# Binding a charged surface on a putative methylmalonyl-CoA epimerase

A surface rich in charged side chains is well served by water, and a binder must compensate for the water it displaces. This site, on a putative methylmalonyl-CoA epimerase from the Terrabacteria group, posed that problem: its helices, strands and loops mixed many acidic residues with a few basic and hydrophobic ones.

Target sequence: MFDAQRVVQIGVVVKNLDEAMQYYAENFGMGPFALMDSDVAAANYYGQRRPQHNRIALCRLGPVVFELIECLSGDCVHADYLKEHGEGVDHICFQVDNLEEEIKAFEARGFRYIEGDEREGFAYIDGDKVGGMKIEMVDYDMMAFYEKLLEEQNEGKE

The starting design was a 66-residue minibinder that faced the target mainly with its strands.

Starting sequence: MRYRLGGFIVSLIPKKAEYYEDEDGYEVLALDVRANFYDEDDEFLFTRDLPFIFRKVDGRWRLIAS

This is the structural model for those sequences.
């Protein structure tokens, strides 16, 4: 069952990832950022398999992960957000135990499953008439994902 | 995140994490990882559950089992 107390991530879409990372690091001491190049051939995008390529930066923000997303190419809901709203808070992410069950439960309530990949453990839903912000669900440990990615980045630099 | 490994494309998804201190006093991170394997055309092949065990040494996580 969906639990709004299991918030794990805040996602922000930006035009320039390097500039955004610098802004948050210099002004607020946020970091260290773990970087990911997300080049995916076939995520579900409005019921169709579509490619997308994004640069992503993650850091710890208290009990949650702060995510910055720069869209490079392809079709994704973050690129749609940027086109419609400019830079901003694209989504809030919650951890769930069973992603497929939660997607079905939200669809039965009139929400749309607009983007995701259940094997990779993420899904975006939209039924929102308020502010354009999406709800994301993941079935994995977001903080551990960040820590593993950061470890890999540091190991590669040695 | 996608990795290339022996003719496969692999993603590693940490489903669950446990933090504890081992008998020698090291901080340990134990991950239950879902590994998705794809062919070179990015078509799904199979999934495996793999443990990843890290020990924190000199402020850094070091993989000690997978």
């Amino acid at each position: 069952m969906f639990d709004a107390q299991r918030v794990v991530q805040i996602g922000v879409v930006v035009k320039n990832l390097d500039e955004a990372m610098q802004y948050y690091a210099e002004n607020f001491g946020m970091g260290p950022f773990a970087l990911m190049d997300s080049d995916v051939a076939a995520a579900n995008y409005y019921g169709q398999r579509r490619p997308q390529h994004n640069r992503i930066a993650l850091c710890r923000l208290g009990p949650v992960v702060f995510e910055l997303i720069e869209c490079l190419s392809g079709d994704c809901v973050h690129a749609d957000y940027l086109k419609e709203h400019g830079e901003g808070v694209d989504h809030i992410c919650f951890q769930v135990d069973n992603l497929e069950e939660e997607i079905k439960a939200f669809e039965a309530r009139g929400f749309r499953y607009i983007e995701g990949d259940e094997r990779e453990g993420f899904a975006y839903i939209d039924g929102d008439k308020v502010g354009g912000m999406k709800i994301e669900m993941v079935d994995y440990d977001m903080m551990a994902f960040y820590e593993k990615l950061l470890e890999e980045q540091n190991e590669g630099k040695e | 995140m996608r990795y290339r490994l022996g003719g496969f494309i692999v993603s590693l998804i940490p489903k669950k994490a446990e933090y504890y201190e081992d008998e020698d006093g090291y901080e340990v991170l134990a991950l239950d990882v879902r590994a998705n394997f794809y062919d070179e055309d990015d078509e799904f092949l199979f999934t495996r559950d793999l443990p990843f065990i890290f020990r924190k040494v000199d402020g850094r996580w070091r993989l000690i089992a997978s």

None of these binders was made or assayed, so all structures and outcomes are predictions. Each design introduced mutations into the best binder so far, called the reference, and was compared with it.

## Design 1

Changing N to Q at position 36 and F to V at position 44 was predicted to be very harmful. From the binder's third strand, N36 had hydrogen-bonded to target E120 and the backbone of target R119, while binder loop residue F44 lay against that arginine. The variant could not be placed reliably on the target, and neither mutation could be blamed alone.

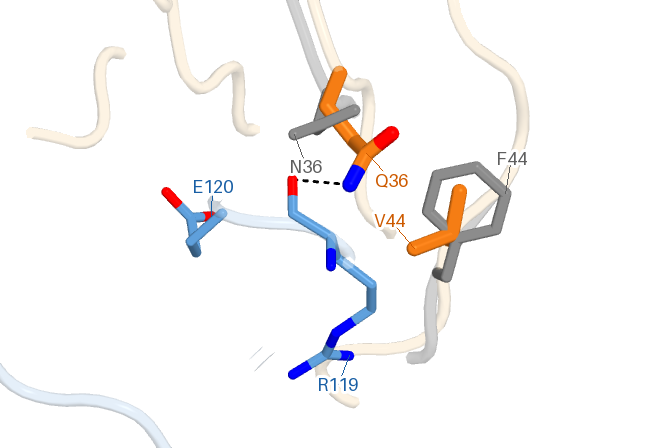
N to Q at position 36 and F to V at position 44 near target R119 and E120, with old side chains gray, new ones orange and target residues blue. These views use one predicted model apiece and draw its polar contacts as dashes; the description keeps to bonds found in a majority of the models.

## Design 2

With R to D at position 34 and F to E at position 44, the binder was predicted to bind far worse. Its R34 had formed a salt bridge with target D139 and a hydrogen bond to the backbone of target R119. No dependable binding mode emerged, perhaps because the new carboxylates faced an already acidic region.

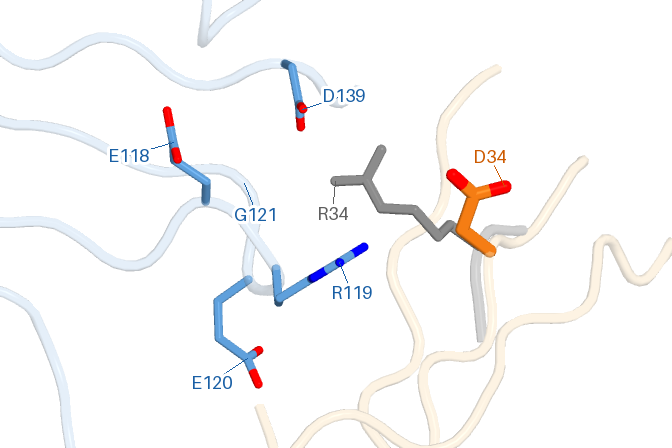
R to D at position 34, with target R119, E120 and D139.

## Design 3

Mutating W to Y at position 61, on the fifth strand, was predicted to be harmless but brought no gain. Either ring only grazed target E147 and E151, so ring size probably mattered little. The starting design remained the reference.

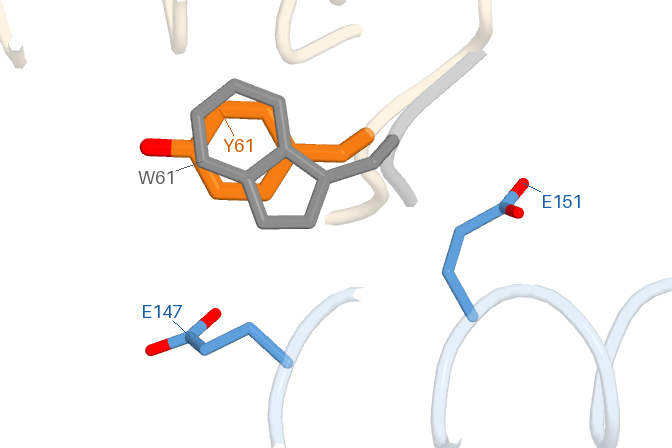
W to Y at position 61, beside target E147 and E151.

## Design 4

The mutation F to E at position 52 outperformed the reference in silico and was carried forward. On the binder's fourth strand, phenylalanine had rested against target K148, whereas glutamate formed a salt bridge with it. Pairing the lysine's charge apparently outweighed the packing lost between binder M1 and target M36, and between binder Y3 and target E152.

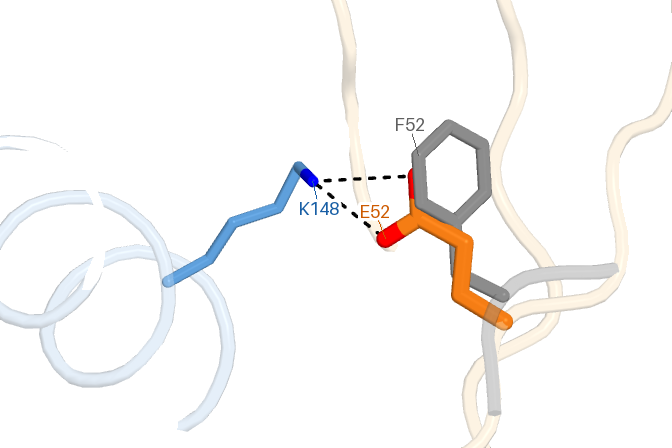
F to E at position 52, beside target K148.

## Design 5

Changing F to Y at position 44 left predicted binding about the same, and the mutation was not kept. Both rings leaned on target R119, suggesting that the added hydroxyl neither disturbed nor improved that contact.

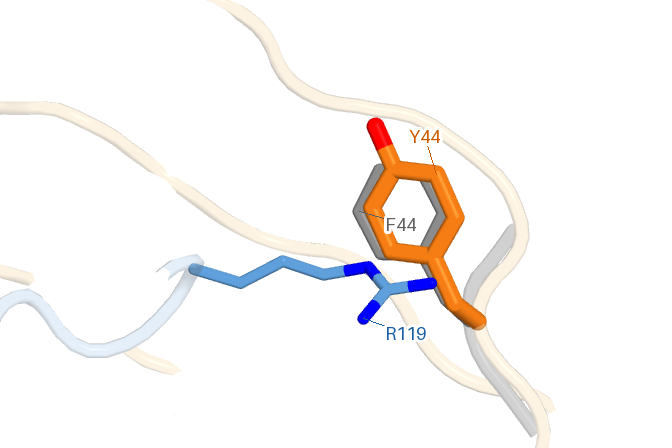
F to Y at position 44, beside target R119.

## Design 6

Combining R to E at position 4 with F to Y at position 44 was predicted to be harmless, without displacing the reference. Position 4, on the first strand, had no lasting contact with the target in either form. The tyrosine again lay against target R119, and binder N36 gained packing against that residue.

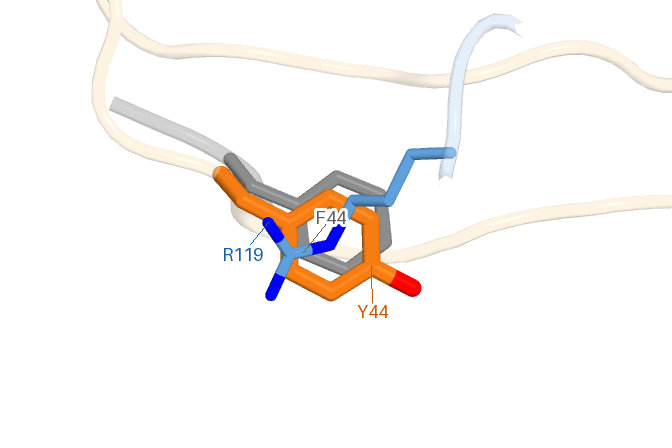
F to Y at position 44 in this double mutant, with target R119.

## Design 7

The variant with R to P at position 34 was expected to be a weaker binder. Proline lost both the salt bridge to target D139 and the hydrogen bond to the backbone of target R119, and it may also have strained the third strand. New contacts elsewhere, including a salt bridge from binder K15 to target D139, did not make up the difference.

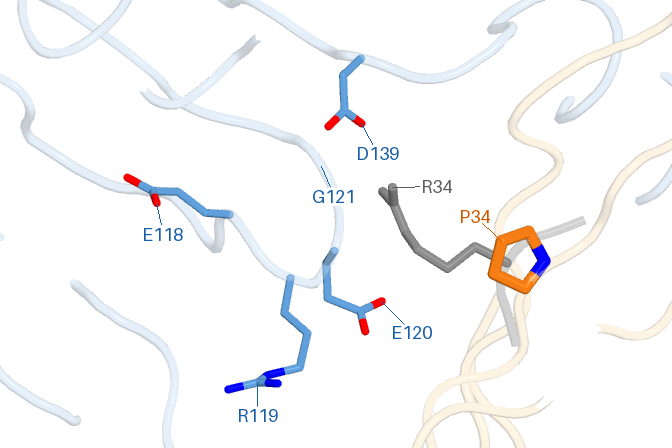
R to P at position 34, with target R119, E120 and D139.

## Design 8

Together, I to L at position 13 and P to I at position 14 underperformed severely in silico. These second-strand positions kept their contacts, with leucine also reaching target F145 and isoleucine reaching target K148, although binder L12 lost its contact with that lysine. The contacts did not explain so large a decline.

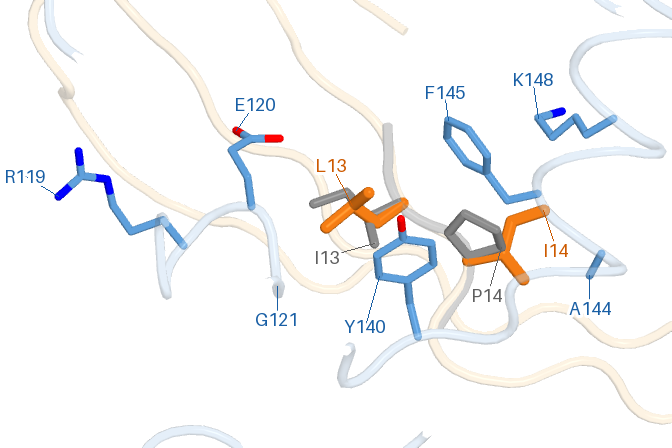
I to L at position 13 and P to I at position 14, with target Y140, A144, F145 and K148.

## Design 9

Mutating D to I at position 42 made little difference in silico and was not retained. This binder loop residue still touched target A41 but no longer hydrogen-bonded to its backbone, so that bond seemed dispensable.

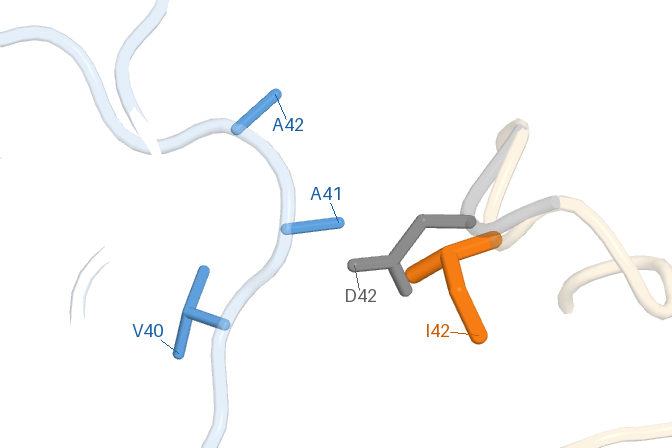
D to I at position 42, near target V40, A41 and A42.

## Design 10

On its own, P to S at position 14 was predicted to be very harmful. Proline had nestled against target A144 and F145 while making a backbone-to-backbone hydrogen bond with target D141. With serine, the binder had no convincing placement. Proline probably supplied both a compact nonpolar surface and a backbone shape suited to that bond.

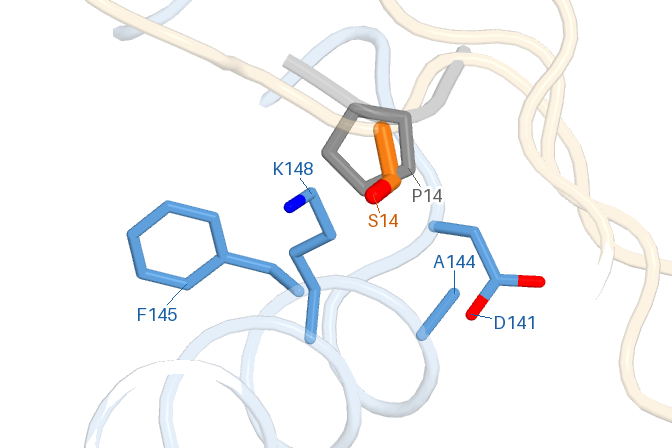
P to S at position 14, with target D141, A144 and F145.

## Design 11

After E to A at position 52, the binder was predicted to bind worse. Alanine gave up the salt bridge to target K148, and binder L12 also lost contact with that lysine, despite packing gains elsewhere. The benefit in design 4 therefore seemed to come from adding the carboxylate more than from removing a bulky ring.

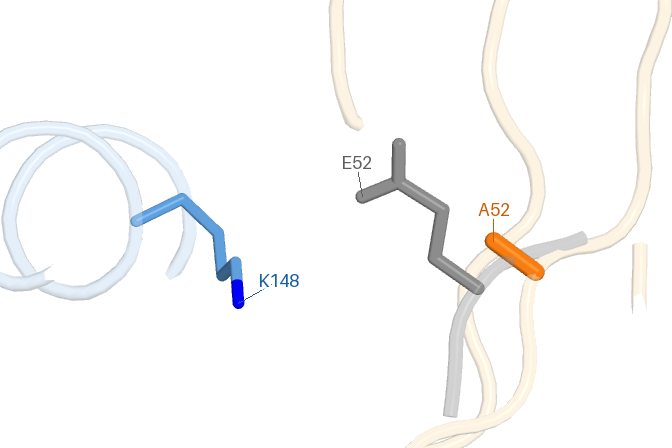
E to A at position 52, beside target K148.

## Design 12

Pairing Y to Q at position 38 with E to W at position 52 underperformed by a wide margin in silico. Binder Y38 had hydrogen-bonded to target E120, and binder E52 had paired with target K148. The new complex was too uncertain to interpret. Tryptophan could not supply a salt bridge, but each mutation's share of the damage was unknown.

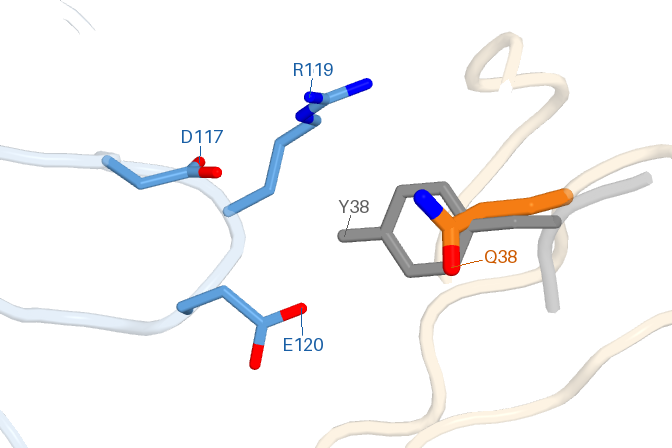
Y to Q at position 38, near target D117, R119 and E120.

## Design 13

The mutations R to V at position 2 and I to L at position 13 were predicted to be harmless, and the reference stood. Binder R2 had only brushed the target, and valine made no stable contact. Leucine again added contact with target F145, while binder D42 lost its hydrogen bond to target A41. Tolerance of leucine here pointed to position 14 as the likely problem in design 8.

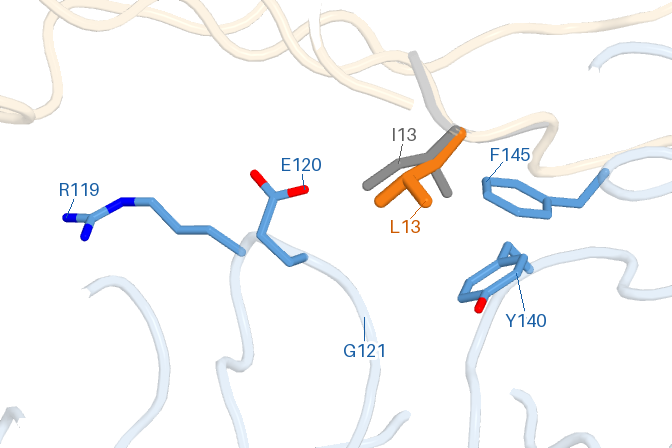
I to L at position 13, with target E120, Y140 and F145.

## Design 14

With M to Q at position 1 and P to R at position 14, the design was expected to be a much weaker binder. In the reference, binder M1 lay against target F145, K148 and L149. The variant had no trustworthy docked arrangement. Losing the proline could have sufficed, so the methionine's importance stayed unresolved.

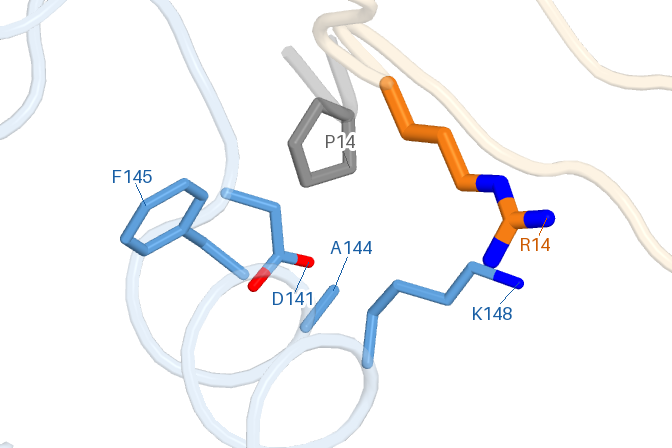
P to R at position 14, with target D141, A144, F145 and K148.

## Design 15

Changing S to M at position 11 and R to L at position 62 was predicted to be harmful. Methionine traded serine's hydrogen bond to target E120 for packing against target E120 and F145. Binder N36 also lost its bond to that glutamate, although binder R2 gained a salt bridge to it. Since neither residue at position 62 engaged the target consistently, the lost hydrogen bonds were the likelier cause.

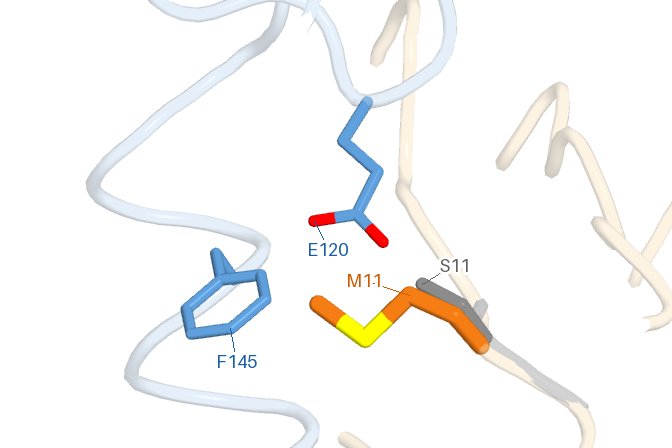
S to M at position 11, beside target E120 and F145.

## Design 16

The design carrying L to E at position 12 and I to V at position 13 was predicted to bind better and became the reference. Glutamate preserved the packing against target K148 and added a salt bridge, despite lying near the like charge of target E152. Valine kept contact with target Y140 and exchanged target E120 for F145, a more natural partner for a hydrocarbon.

Elsewhere, binder M1 reached target E152, binder F54 met target K148, and the backbone of binder L63 hydrogen-bonded to target E151. The gain could not be assigned to either mutation alone.

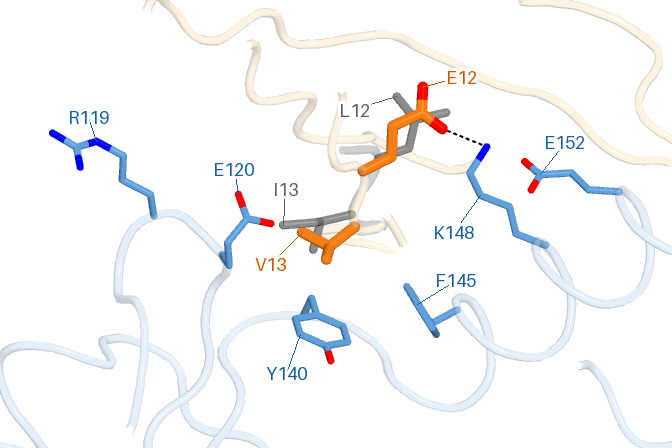
L to E at position 12 and I to V at position 13, with target Y140, F145, K148 and E152.

## Design 17

Introducing P to E at position 14 and E to D at position 43 was predicted to be very harmful. The variant's position on the target could not be established. Binder E43 had no persistent contact in the reference, so suspicion again fell on the loss of proline, here replaced by a charge close to target D139 and D141.

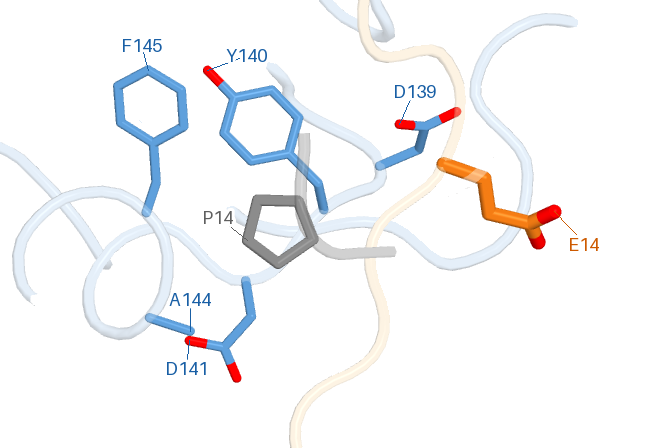
P to E at position 14, with the variant overlaid on the reference's pose near target D139, D141, A144 and F145.

## Design 18

Mutating E to N at position 43 was neutral in silico and was not kept. Neither side chain in this loop held on to the target. Binder F54 lost its packing against target K148 at no evident cost.

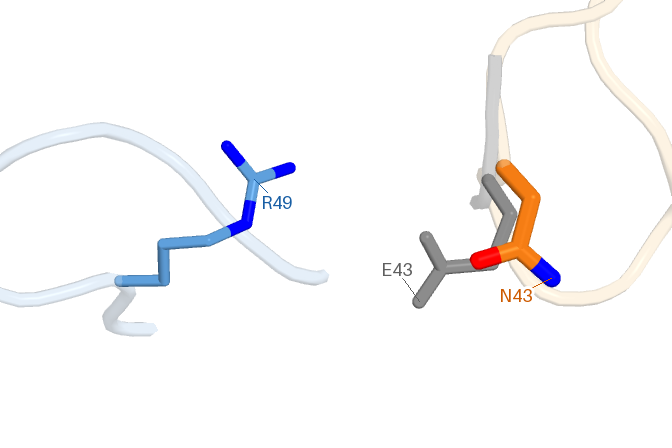
E to N at position 43, with target R49.

## Design 19

Together, Y to R at position 19 and F to Y at position 54 were predicted to be helpful, and both were kept. Binder Y19 had only skimmed target M143 and A144, whereas arginine formed a salt bridge with target E147. At position 54, a hydrogen bond to target K148 replaced packing against target K148 and E151.

Binder R60 gained packing and a salt bridge with target E151, while binder L31 and L63 lost their contacts with target K148 and E151, respectively. Both mutations gave a charged target residue a polar partner, and either could have driven the gain.

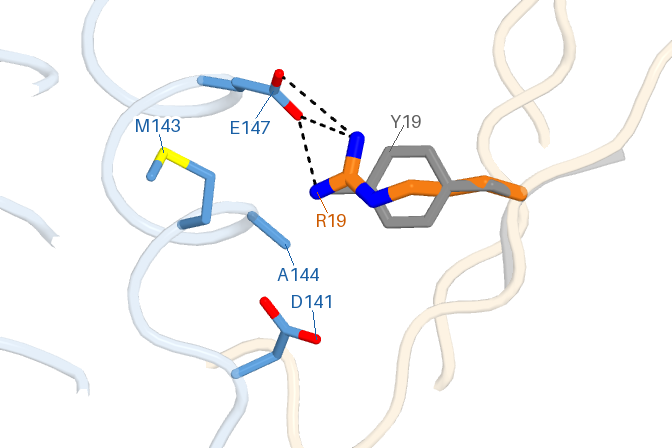
Y to R at position 19, near target M143, A144 and E147.

## The final design

Design 19 was the best overall and was predicted to bind far better than the start. It carried L to E at position 12, I to V at position 13, Y to R at position 19, F to E at position 52 and F to Y at position 54, and its interface was modelled with confidence.

Final sequence: MRYRLGGFIVSEVPKKAERYEDEDGYEVLALDVRANFYDEDDEFLFTRDLPEIYRKVDGRWRLIAS

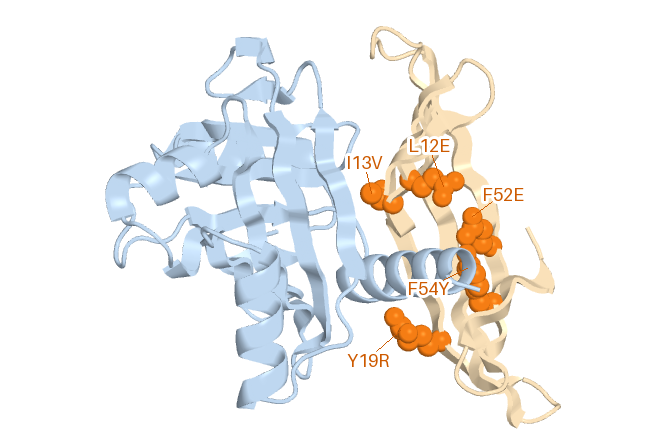
The whole final complex, with the target pale blue, the binder pale orange and side chains that differ from the start shown as orange spheres.

## What the target wants from a binder

The predictions favored a small nonpolar patch surrounded by matched polar contacts. Proline at binder position 14 sat against target A144 and F145, and every design that replaced it fared far worse. Beside it, an aliphatic residue at position 13 suited the target's Y140 and F145.

Along the target's helix, the predictions favored complementary charges and hydrogen bonds. The clearest case was glutamate at binder position 52, facing target K148. Binder E12 and Y54 engaged the same lysine, and binder R19 paired with target E147, though each arrived with a second mutation.

Around target R119, E120 and D139, the favored binder kept arginine at position 34, hydrogen-bonding S11, N36 and Y38, and an aromatic ring at position 44. Apart from the arginine, the evidence that these were needed came from paired mutations. Binder positions 2, 4, 42, 43 and 61 tolerated the substitutions tried.

The predictions argued against replacing binder P14 or R34, removing the carboxylate at position 52, adding acids near the target's acidic loops, or trading hydrogen bonds to target E120 for nonpolar bulk.